# Editing a nanobody against a bacterial HMA domain

Our target is a bacterial HMA domain-containing protein: MTEINIKIEGMSCEHCVMAVKKALNNLPAVIESNVKIGSALVKYDDAKGKVEDIKKAIEKAGYKAFE

Our binder starts as this nanobody: QVQLVETGGGLVQTGGSLRLSCKASGRDSDLNAMGWFRQAPGKERDFVAKIDLGFGTTTYADSVKGRFTISRDNASNMVYLLMNNLKPEDTAVYYCAASEWYFPKSTDESRFDYWGQGTQVTVSS

Predicted starting complex, target first:
């Protein structure tokens, strides 16, 4: 299990937080998350996915994601 | 940090009902999940029920589905476990647990950060 902090631009409200929570939870590799405006802490199984998958999921939800 | 206090335990006859309550205090606004576990004498602590505080999604152990209901009251910072049709095998110490993490795919106790001291439930035959 690997933990990463992702900075997220474009988040302005609690609806954005819930959207990112949903996007991350759709990934098989994601075990748990703690999402706040501007960032997400993500614990994932690096045998099932990579940081790039996490960033892409956040970007598909409409935000910019940075390590 | 976050303190959890369980109430509502006691002695009840088979077929009876009981409602457990858990009050979270301290930095409880950061919580994303709350749940209940139980430990019978000589057994490992087992998952009973969980509620995800943001989405309100509930999860139950197979052994309690249809009999137990987890719910929350946002106004009072309370989480409840309504236990109906109780059986002697439900006898255990019941623990309230809470987490700052969102983990809808797991019921593992290692996901929970905070634990209450437990309340005894005894179901007599």
């Amino acid at each position: 299990m690997t933990e990463i902090n992702i900075k997220i631009e474009g988040m302005s409200c609690e609806h954005c937080v819930m959207a990112v929570k949903k996007a991350l939870n759709n990934l098989p590799a994601v075990i748990e998350s703690n999402v706040k405006i501007g960032s997400a802490l993500v614990k994932y199984d690096d045998a099932k996915g990579k940081v790039e998958d996490i960033k892409k999921a956040i970007e598909k939800a409409g935000y910019k994601a940075f390590e | 940090q976050v303190q959890l206090v369980e109430t509502g335990g006691g002695l009840v006859q088979t077929g009876g009902s009981l409602r457990l309550s858990c009050k979270a205090s301290g930095r409880d606004s950061d919580l994303n999940a709350m749940g209940w576990f139980r430990q019978a004498p000589g057994k490992e602590r087992d998952f009973v029920a969980k509620i995800d505080l943001g989405f309100g999604t509930t999860t139950y152990a197979d052994s309690v589905k249809g009999r137990f209901t987890i719910s929350r009251d946002n106004a009072s910072n309370m989480v409840y476990l309504l236990m109906n049709n109780l059986k002697p095998e439900d006898t255990a110490v019941y623990y309230c647990a809470a987490s700052e993490w969102y983990f809808p795919k797991s019921t593992d106790e290692s996901r929970f950060d905070y634990w209450g001291q437990g309340t005894q439930v005894t179901v007599s035959s």

On the target, the site joins a helix carrying M18, K21, K22 and N25, a loop with L27, P28 and V30, and strands carrying E32, S33, N34, K36, L41 and K43. The nanobody meets it mostly through CDR3, with help from CDR1 and CDR2. Numbering is sequential along each chain and follows no antibody scheme.

Every structure and outcome here is a computed prediction, and real binding may differ. Each step is compared with the template, the best design so far.

## Step 1: E100K

We begin in CDR3 with E100K, which ranks better than the starting design. Both residues make a backbone hydrogen bond to target N34, and binder K105 now also rests against target N25. That unchanged bond doesn't explain the gain, though the reversed charge may suit a strand carrying target E32. E100K enters the template.

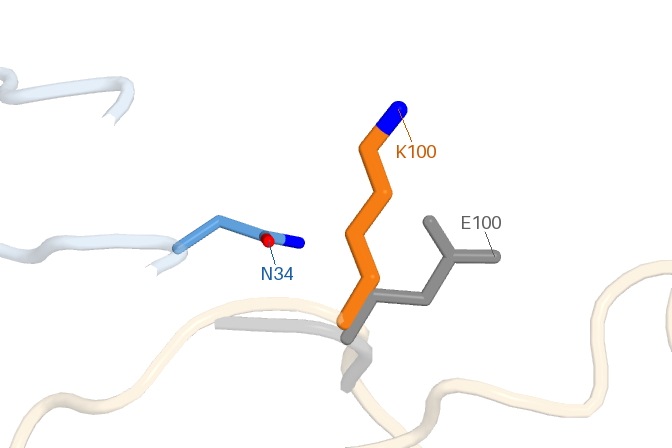
E100K beside target N34, with the old side chain in gray, the new one in orange and the target in blue. Here and below, any dashes link polar atoms that lie close in one sampled model; the text follows the consensus of the predictions, so the two can differ.

## Step 2: Y102E+P104N

Y102E+P104N, both in CDR3, comes out far behind in the prediction. In the template, Y102 lies against target K21 and N25 while its backbone bonds to that of target S33, and P104 also touches N25. With both rings replaced by polar side chains, no reliable complex emerges, and we can't divide the blame.

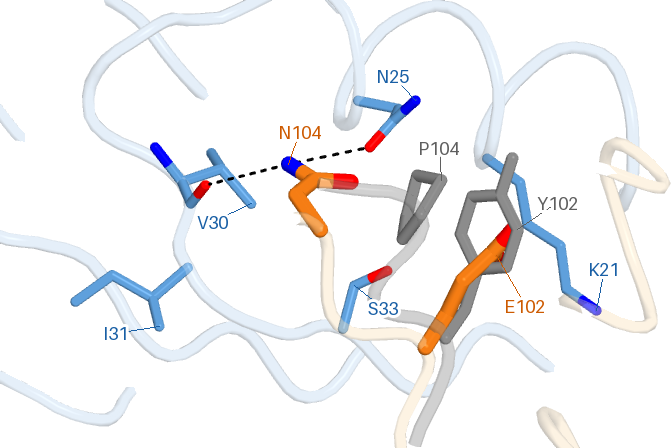
Y102E+P104N with target K21, N25, V30, I31 and S33.

## Step 3: P104N

P104N alone is predicted to be very harmful. The proline sits against target N25, while the variant has no dependable placement. Proline restricts the backbone, so in this template the loop may rely on its stiffness.

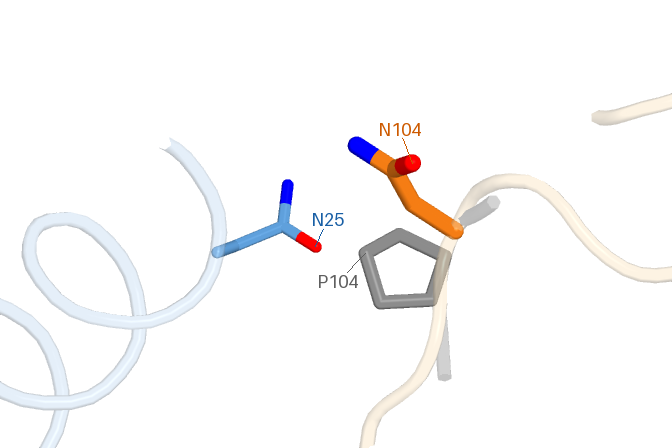
P104N next to target N25.

## Step 4: G54R+P104Y

G54R+P104Y ranks far worse. Binder G54, in CDR2, only grazes target M18, and P104 leans on target N25. Both replacements are bulky, and arginine brings positive charge toward a lysine-bearing helix. Either could matter, but the variant's position is too uncertain to tell.

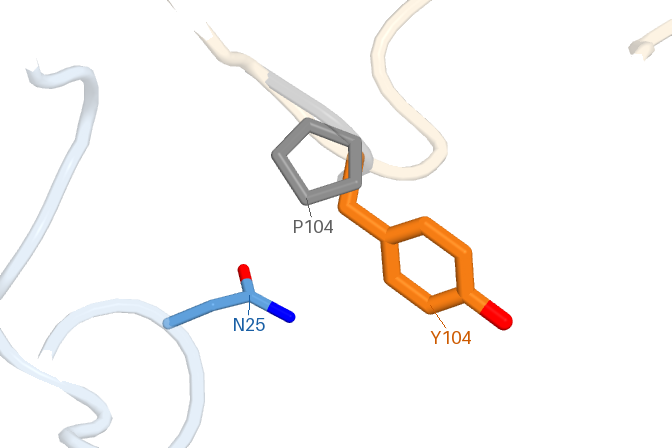
P104Y near target N25, with the variant laid onto the template's pose.

## Step 5: D30N+K100R+W101F

Next, D30N+K100R+W101F underperforms badly in silico. In CDR1, D30N removes the charge behind a salt bridge to target K36, while K100R stays positive. W101F shrinks the ring that covers target E32, S33, N34, L41 and K43. Lost coverage is a plausible cause, but no edit is isolated and there is no trustworthy complex to inspect.

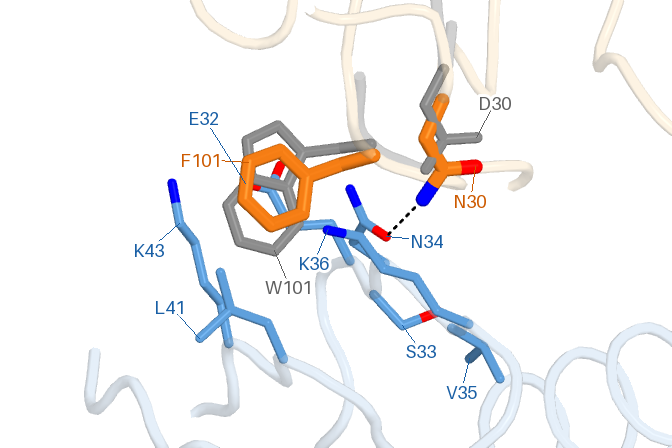
W101F and D30N with target E32 through K36, L41 and K43.

## Step 6: D30T+N32Q+R111Y

With D30T+N32Q+R111Y, the modelled interaction gets much weaker. The binder gives up the charges that pair D30 with target K36 and CDR3's R111 with target E32. In CDR1, it also lengthens N32, which hydrogen-bonds to target K21. It finds no clear placement, perhaps for want of those salt bridges.

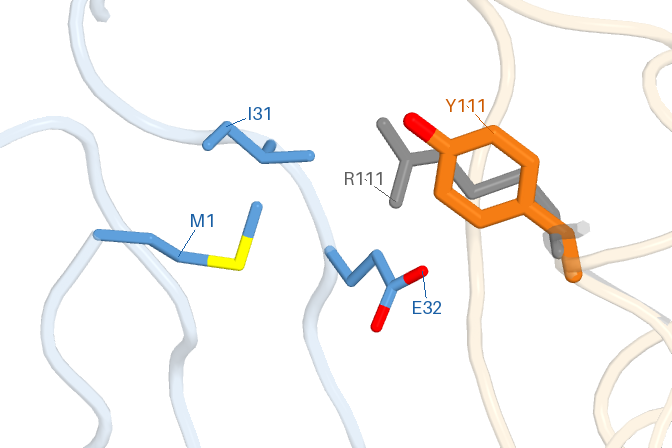
R111Y with target M1, I31 and E32.

## Step 7: Y102E

Y102E by itself ranks far worse. The ring lying on target K21 and N25 gives way to a flexible acid, and the docking becomes uncertain. This template seems to need the tyrosine's packing, so we still carry only E100K.

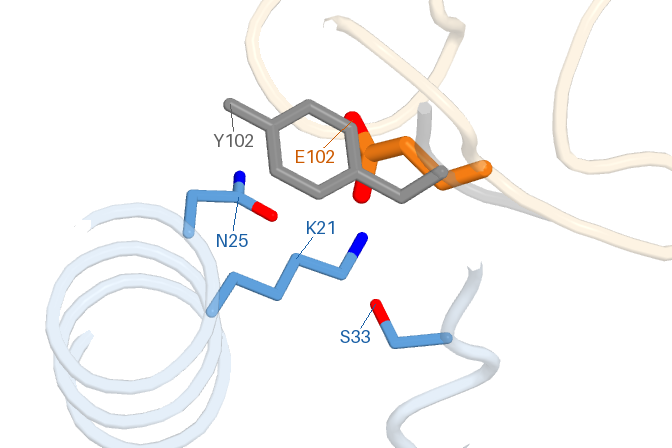
Y102E with target K21, N25 and S33.

## Step 8: N32Q+P104N+S106T

N32Q+P104N+S106T comes out ahead in the prediction. Q32 keeps the hydrogen bond to target K21. N104 touches target N25 as proline did, and its amide adds a hydrogen bond to that residue's backbone. CDR3 position 106 has no lasting contact before or after. Elsewhere, binder K105 shifts its packing from target N25 to P28, F103 settles against target E32, and CDR2's F55 leaves target K22.

Remember that P104N alone was predicted to be very harmful. Its effect apparently depends on one or both companions. All three edits join the template.

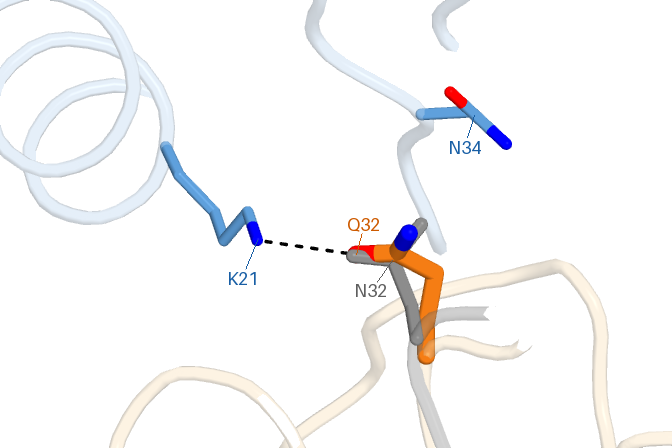
N32Q with target K21 and N34.

## Step 9: Y102F

Y102F underperforms the new template in silico. Phenylalanine keeps the packing against target K21 and N25 and the backbone bond to S33, so the contacts don't explain the drop. The missing hydroxyl suggests that this polar patch prefers a polar tip.

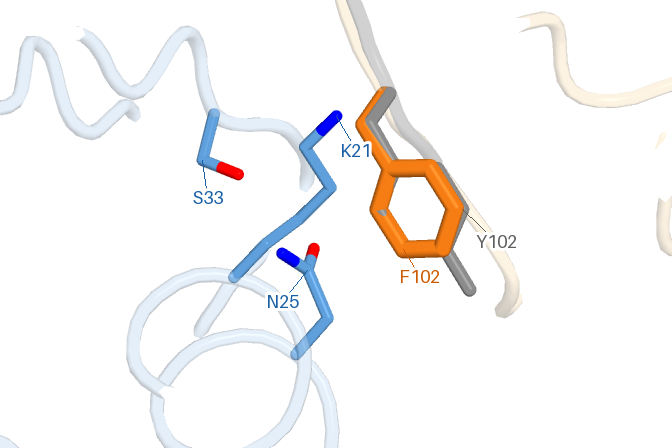
Y102F against target K21, N25 and S33.

## Step 10: Y102E+D113K

Y102E+D113K falls far behind in the prediction. Yet E102 looks comfortable: it keeps the backbone bond to target S33, touches K21 and forms a salt bridge with it, and trades packing against N25 for a hydrogen bond. CDR3 position 113 has no stable target contact with either charge. Attractive contacts clearly don't guarantee a better ranking, and we can't separate the edits.

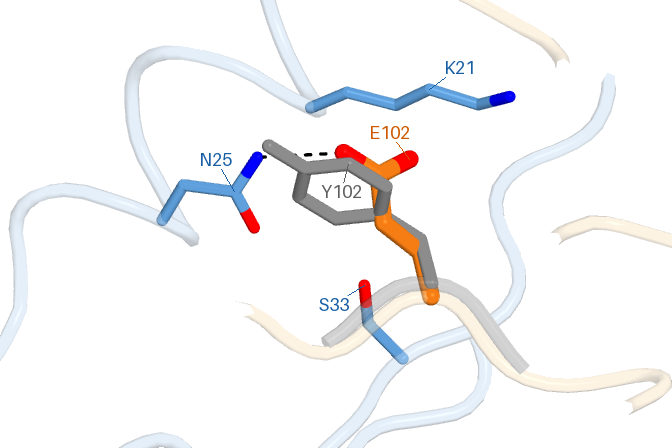
Y102E among target K21, N25 and S33.

## Step 11: M34I+Y102E+D113K

M34I+Y102E+D113K ranks far worse than the template. Binder M34, in CDR1, has no lasting hold on the target, nor does D113, so any effect of theirs is probably indirect. The Y102 ring is gone again, and no convincing complex forms.

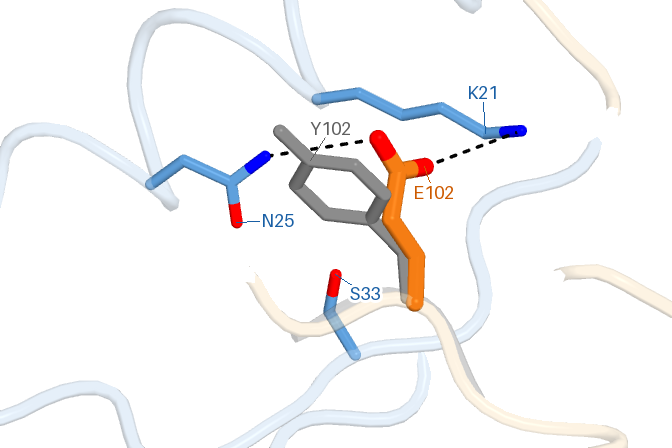
Y102E facing target K21, N25 and S33.

## Step 12: M34I+Y102E

For M34I+Y102E, the modelled interaction is much weaker than the template's. The binder's placement stays unresolved with D113 intact, so this loss doesn't require that charge reversal. A branched isoleucine might disturb the nanobody's own packing, but M34I is not isolated here.

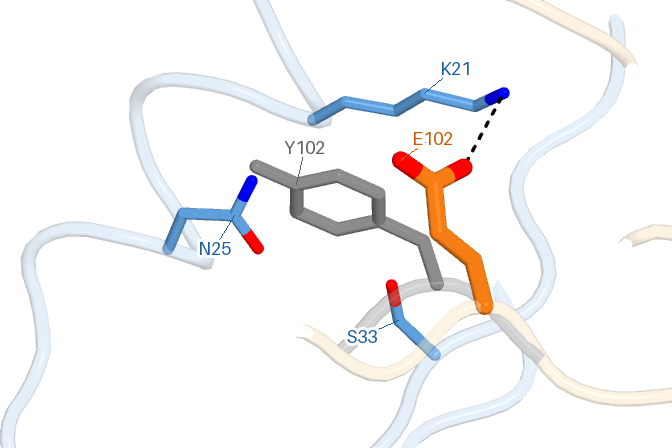
Y102E alongside target K21, N25 and S33.

## Step 13: G54F+K100F

G54F+K100F is predicted to be strongly harmful. Where glycine just brushed target M18, F54 spreads over E14, V17, M18 and K21. F100 keeps the backbone bond to target N34 and presses against N34 and L41, and binder Q32 also reaches N34.

Meanwhile, binder Y102 loses its packing against target K21, and N104 loses its bond to the target's N25 backbone. The added rings may be nudging CDR3 off more valuable contacts.

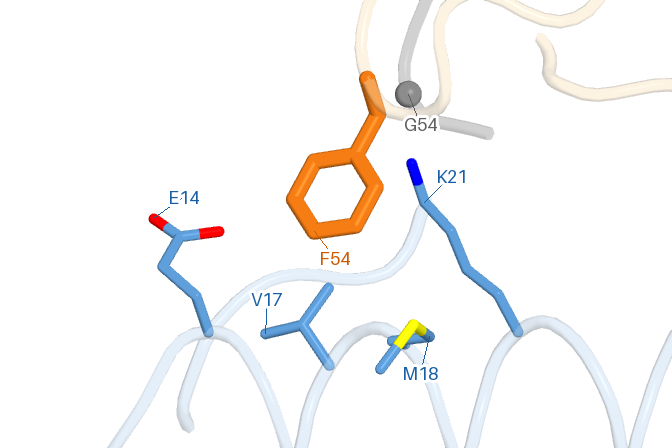
G54F with target E14, V17, M18 and K21.

## Step 14: D30N+Y102K+R111F

D30N+Y102K+R111F underperforms by a wide margin in silico. In the template, D30 bonds to target N34 and pairs with K36, while R111 pairs with target E32. Both binder charges disappear, and Y102K puts a positive charge near target K21. Poor charge matching is a reasonable guess, though we have no reliable structure to check.

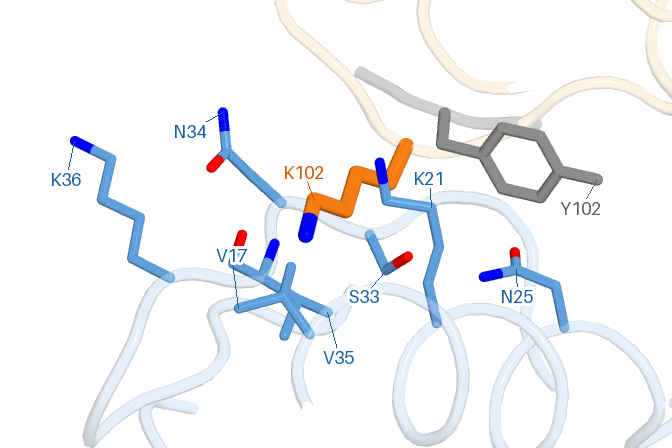
Y102K laid onto the template's pose, with target V17, K21, N25 and S33 through K36.

## Step 15: A33I+Y102E

A33I+Y102E outperforms the template in silico. E102 gives up tyrosine's contact with target K21, keeps the packing against N25 and the backbone bond to S33, and adds a hydrogen bond to N25. Binder F55 regains target K22.

CDR1 position 33 makes no steady contact as alanine or isoleucine. Since every earlier variant with Y102E ranks far worse, I33 may reshape the loops so that glutamate fits. That is an inference, as neither edit is tested alone on this template. Both are carried forward.

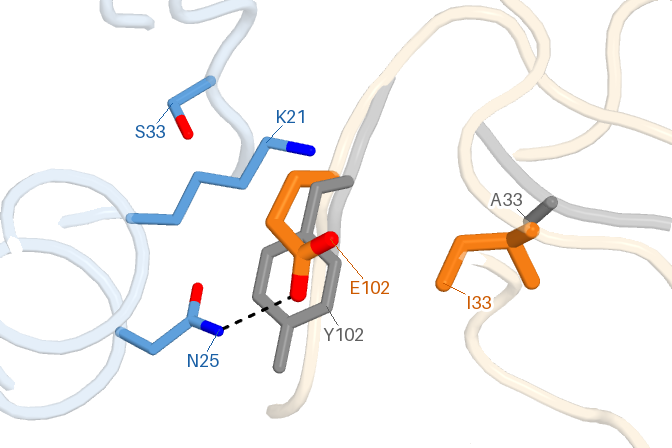
A33I+Y102E with target K21, N25 and S33.

## Step 16: Q32Y+E102Q+F103E

Q32Y+E102Q+F103E comes out far behind in the prediction. A bulky ring replaces the amide bonded to target K21, and the acid bonded to target N25 turns neutral. F103E swaps a ring resting on target E32 for a like charge. Repulsion is plausible, but the docking is too uncertain to single out a cause, and the template stands.

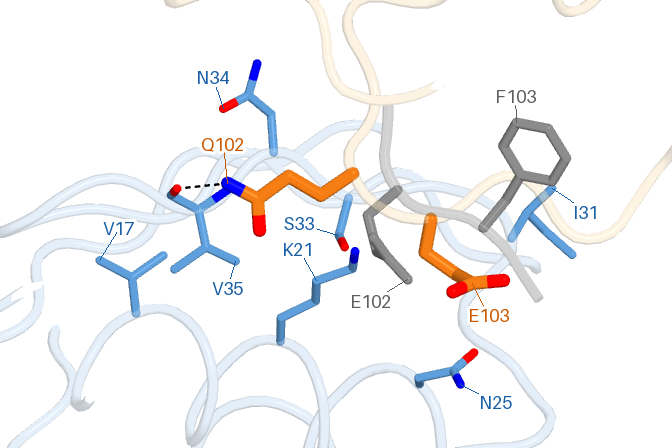
E102Q and F103E with target V17, K21, N25, I31 and S33 through V35.

## The resulting design

The best design carries N32Q+A33I+E100K+Y102E+P104N+S106T. It ranks far better than the start, and its interface is predicted with confidence.

Here is its sequence: QVQLVETGGGLVQTGGSLRLSCKASGRDSDLQIMGWFRQAPGKERDFVAKIDLGFGTTTYADSVKGRFTISRDNASNMVYLLMNNLKPEDTAVYYCAASKWEFNKTTDESRFDYWGQGTQVTVSS

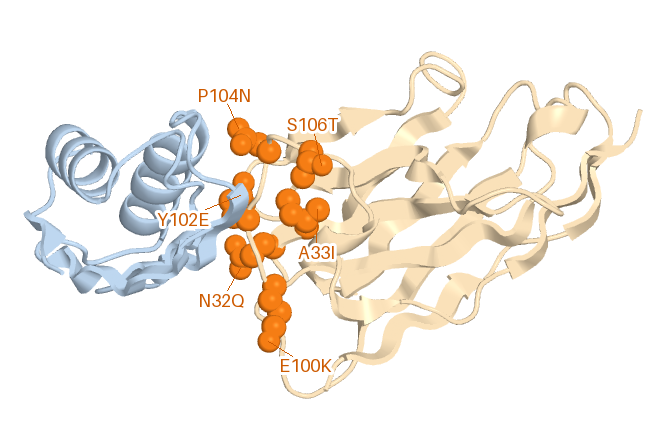
The whole final complex, with the target in pale blue, the binder in pale orange and side chains that differ from the start as orange spheres.

## What this target wants from a binder

The predictions favor a CDR3 that follows the target's strand, with backbone bonds from K100 to N34 and from position 102 to S33. The best design keeps aromatics for packing: W101 across the strands, F103 on target E32 and F55 on the helix. It also keeps K105 against the backbone of target N25, L27 and V30, and R111 paired with target E32, though none of these retained residues is tested alone.

Along the helix, the predictions favor hydrogen-bonding side chains: Q32 for target K21, and E102 and N104 for target N25. Those last two come out ahead only in company, E102 with I33, and N104 with Q32 and T106. Otherwise, tyrosine and proline are the safer choices.

The predictions prefer lysine to glutamate at binder position 100, and tyrosine to phenylalanine at 102. They disfavor combinations that add bulk at 54, shrink W101, make 103 acidic or strip the charges from D30 and R111.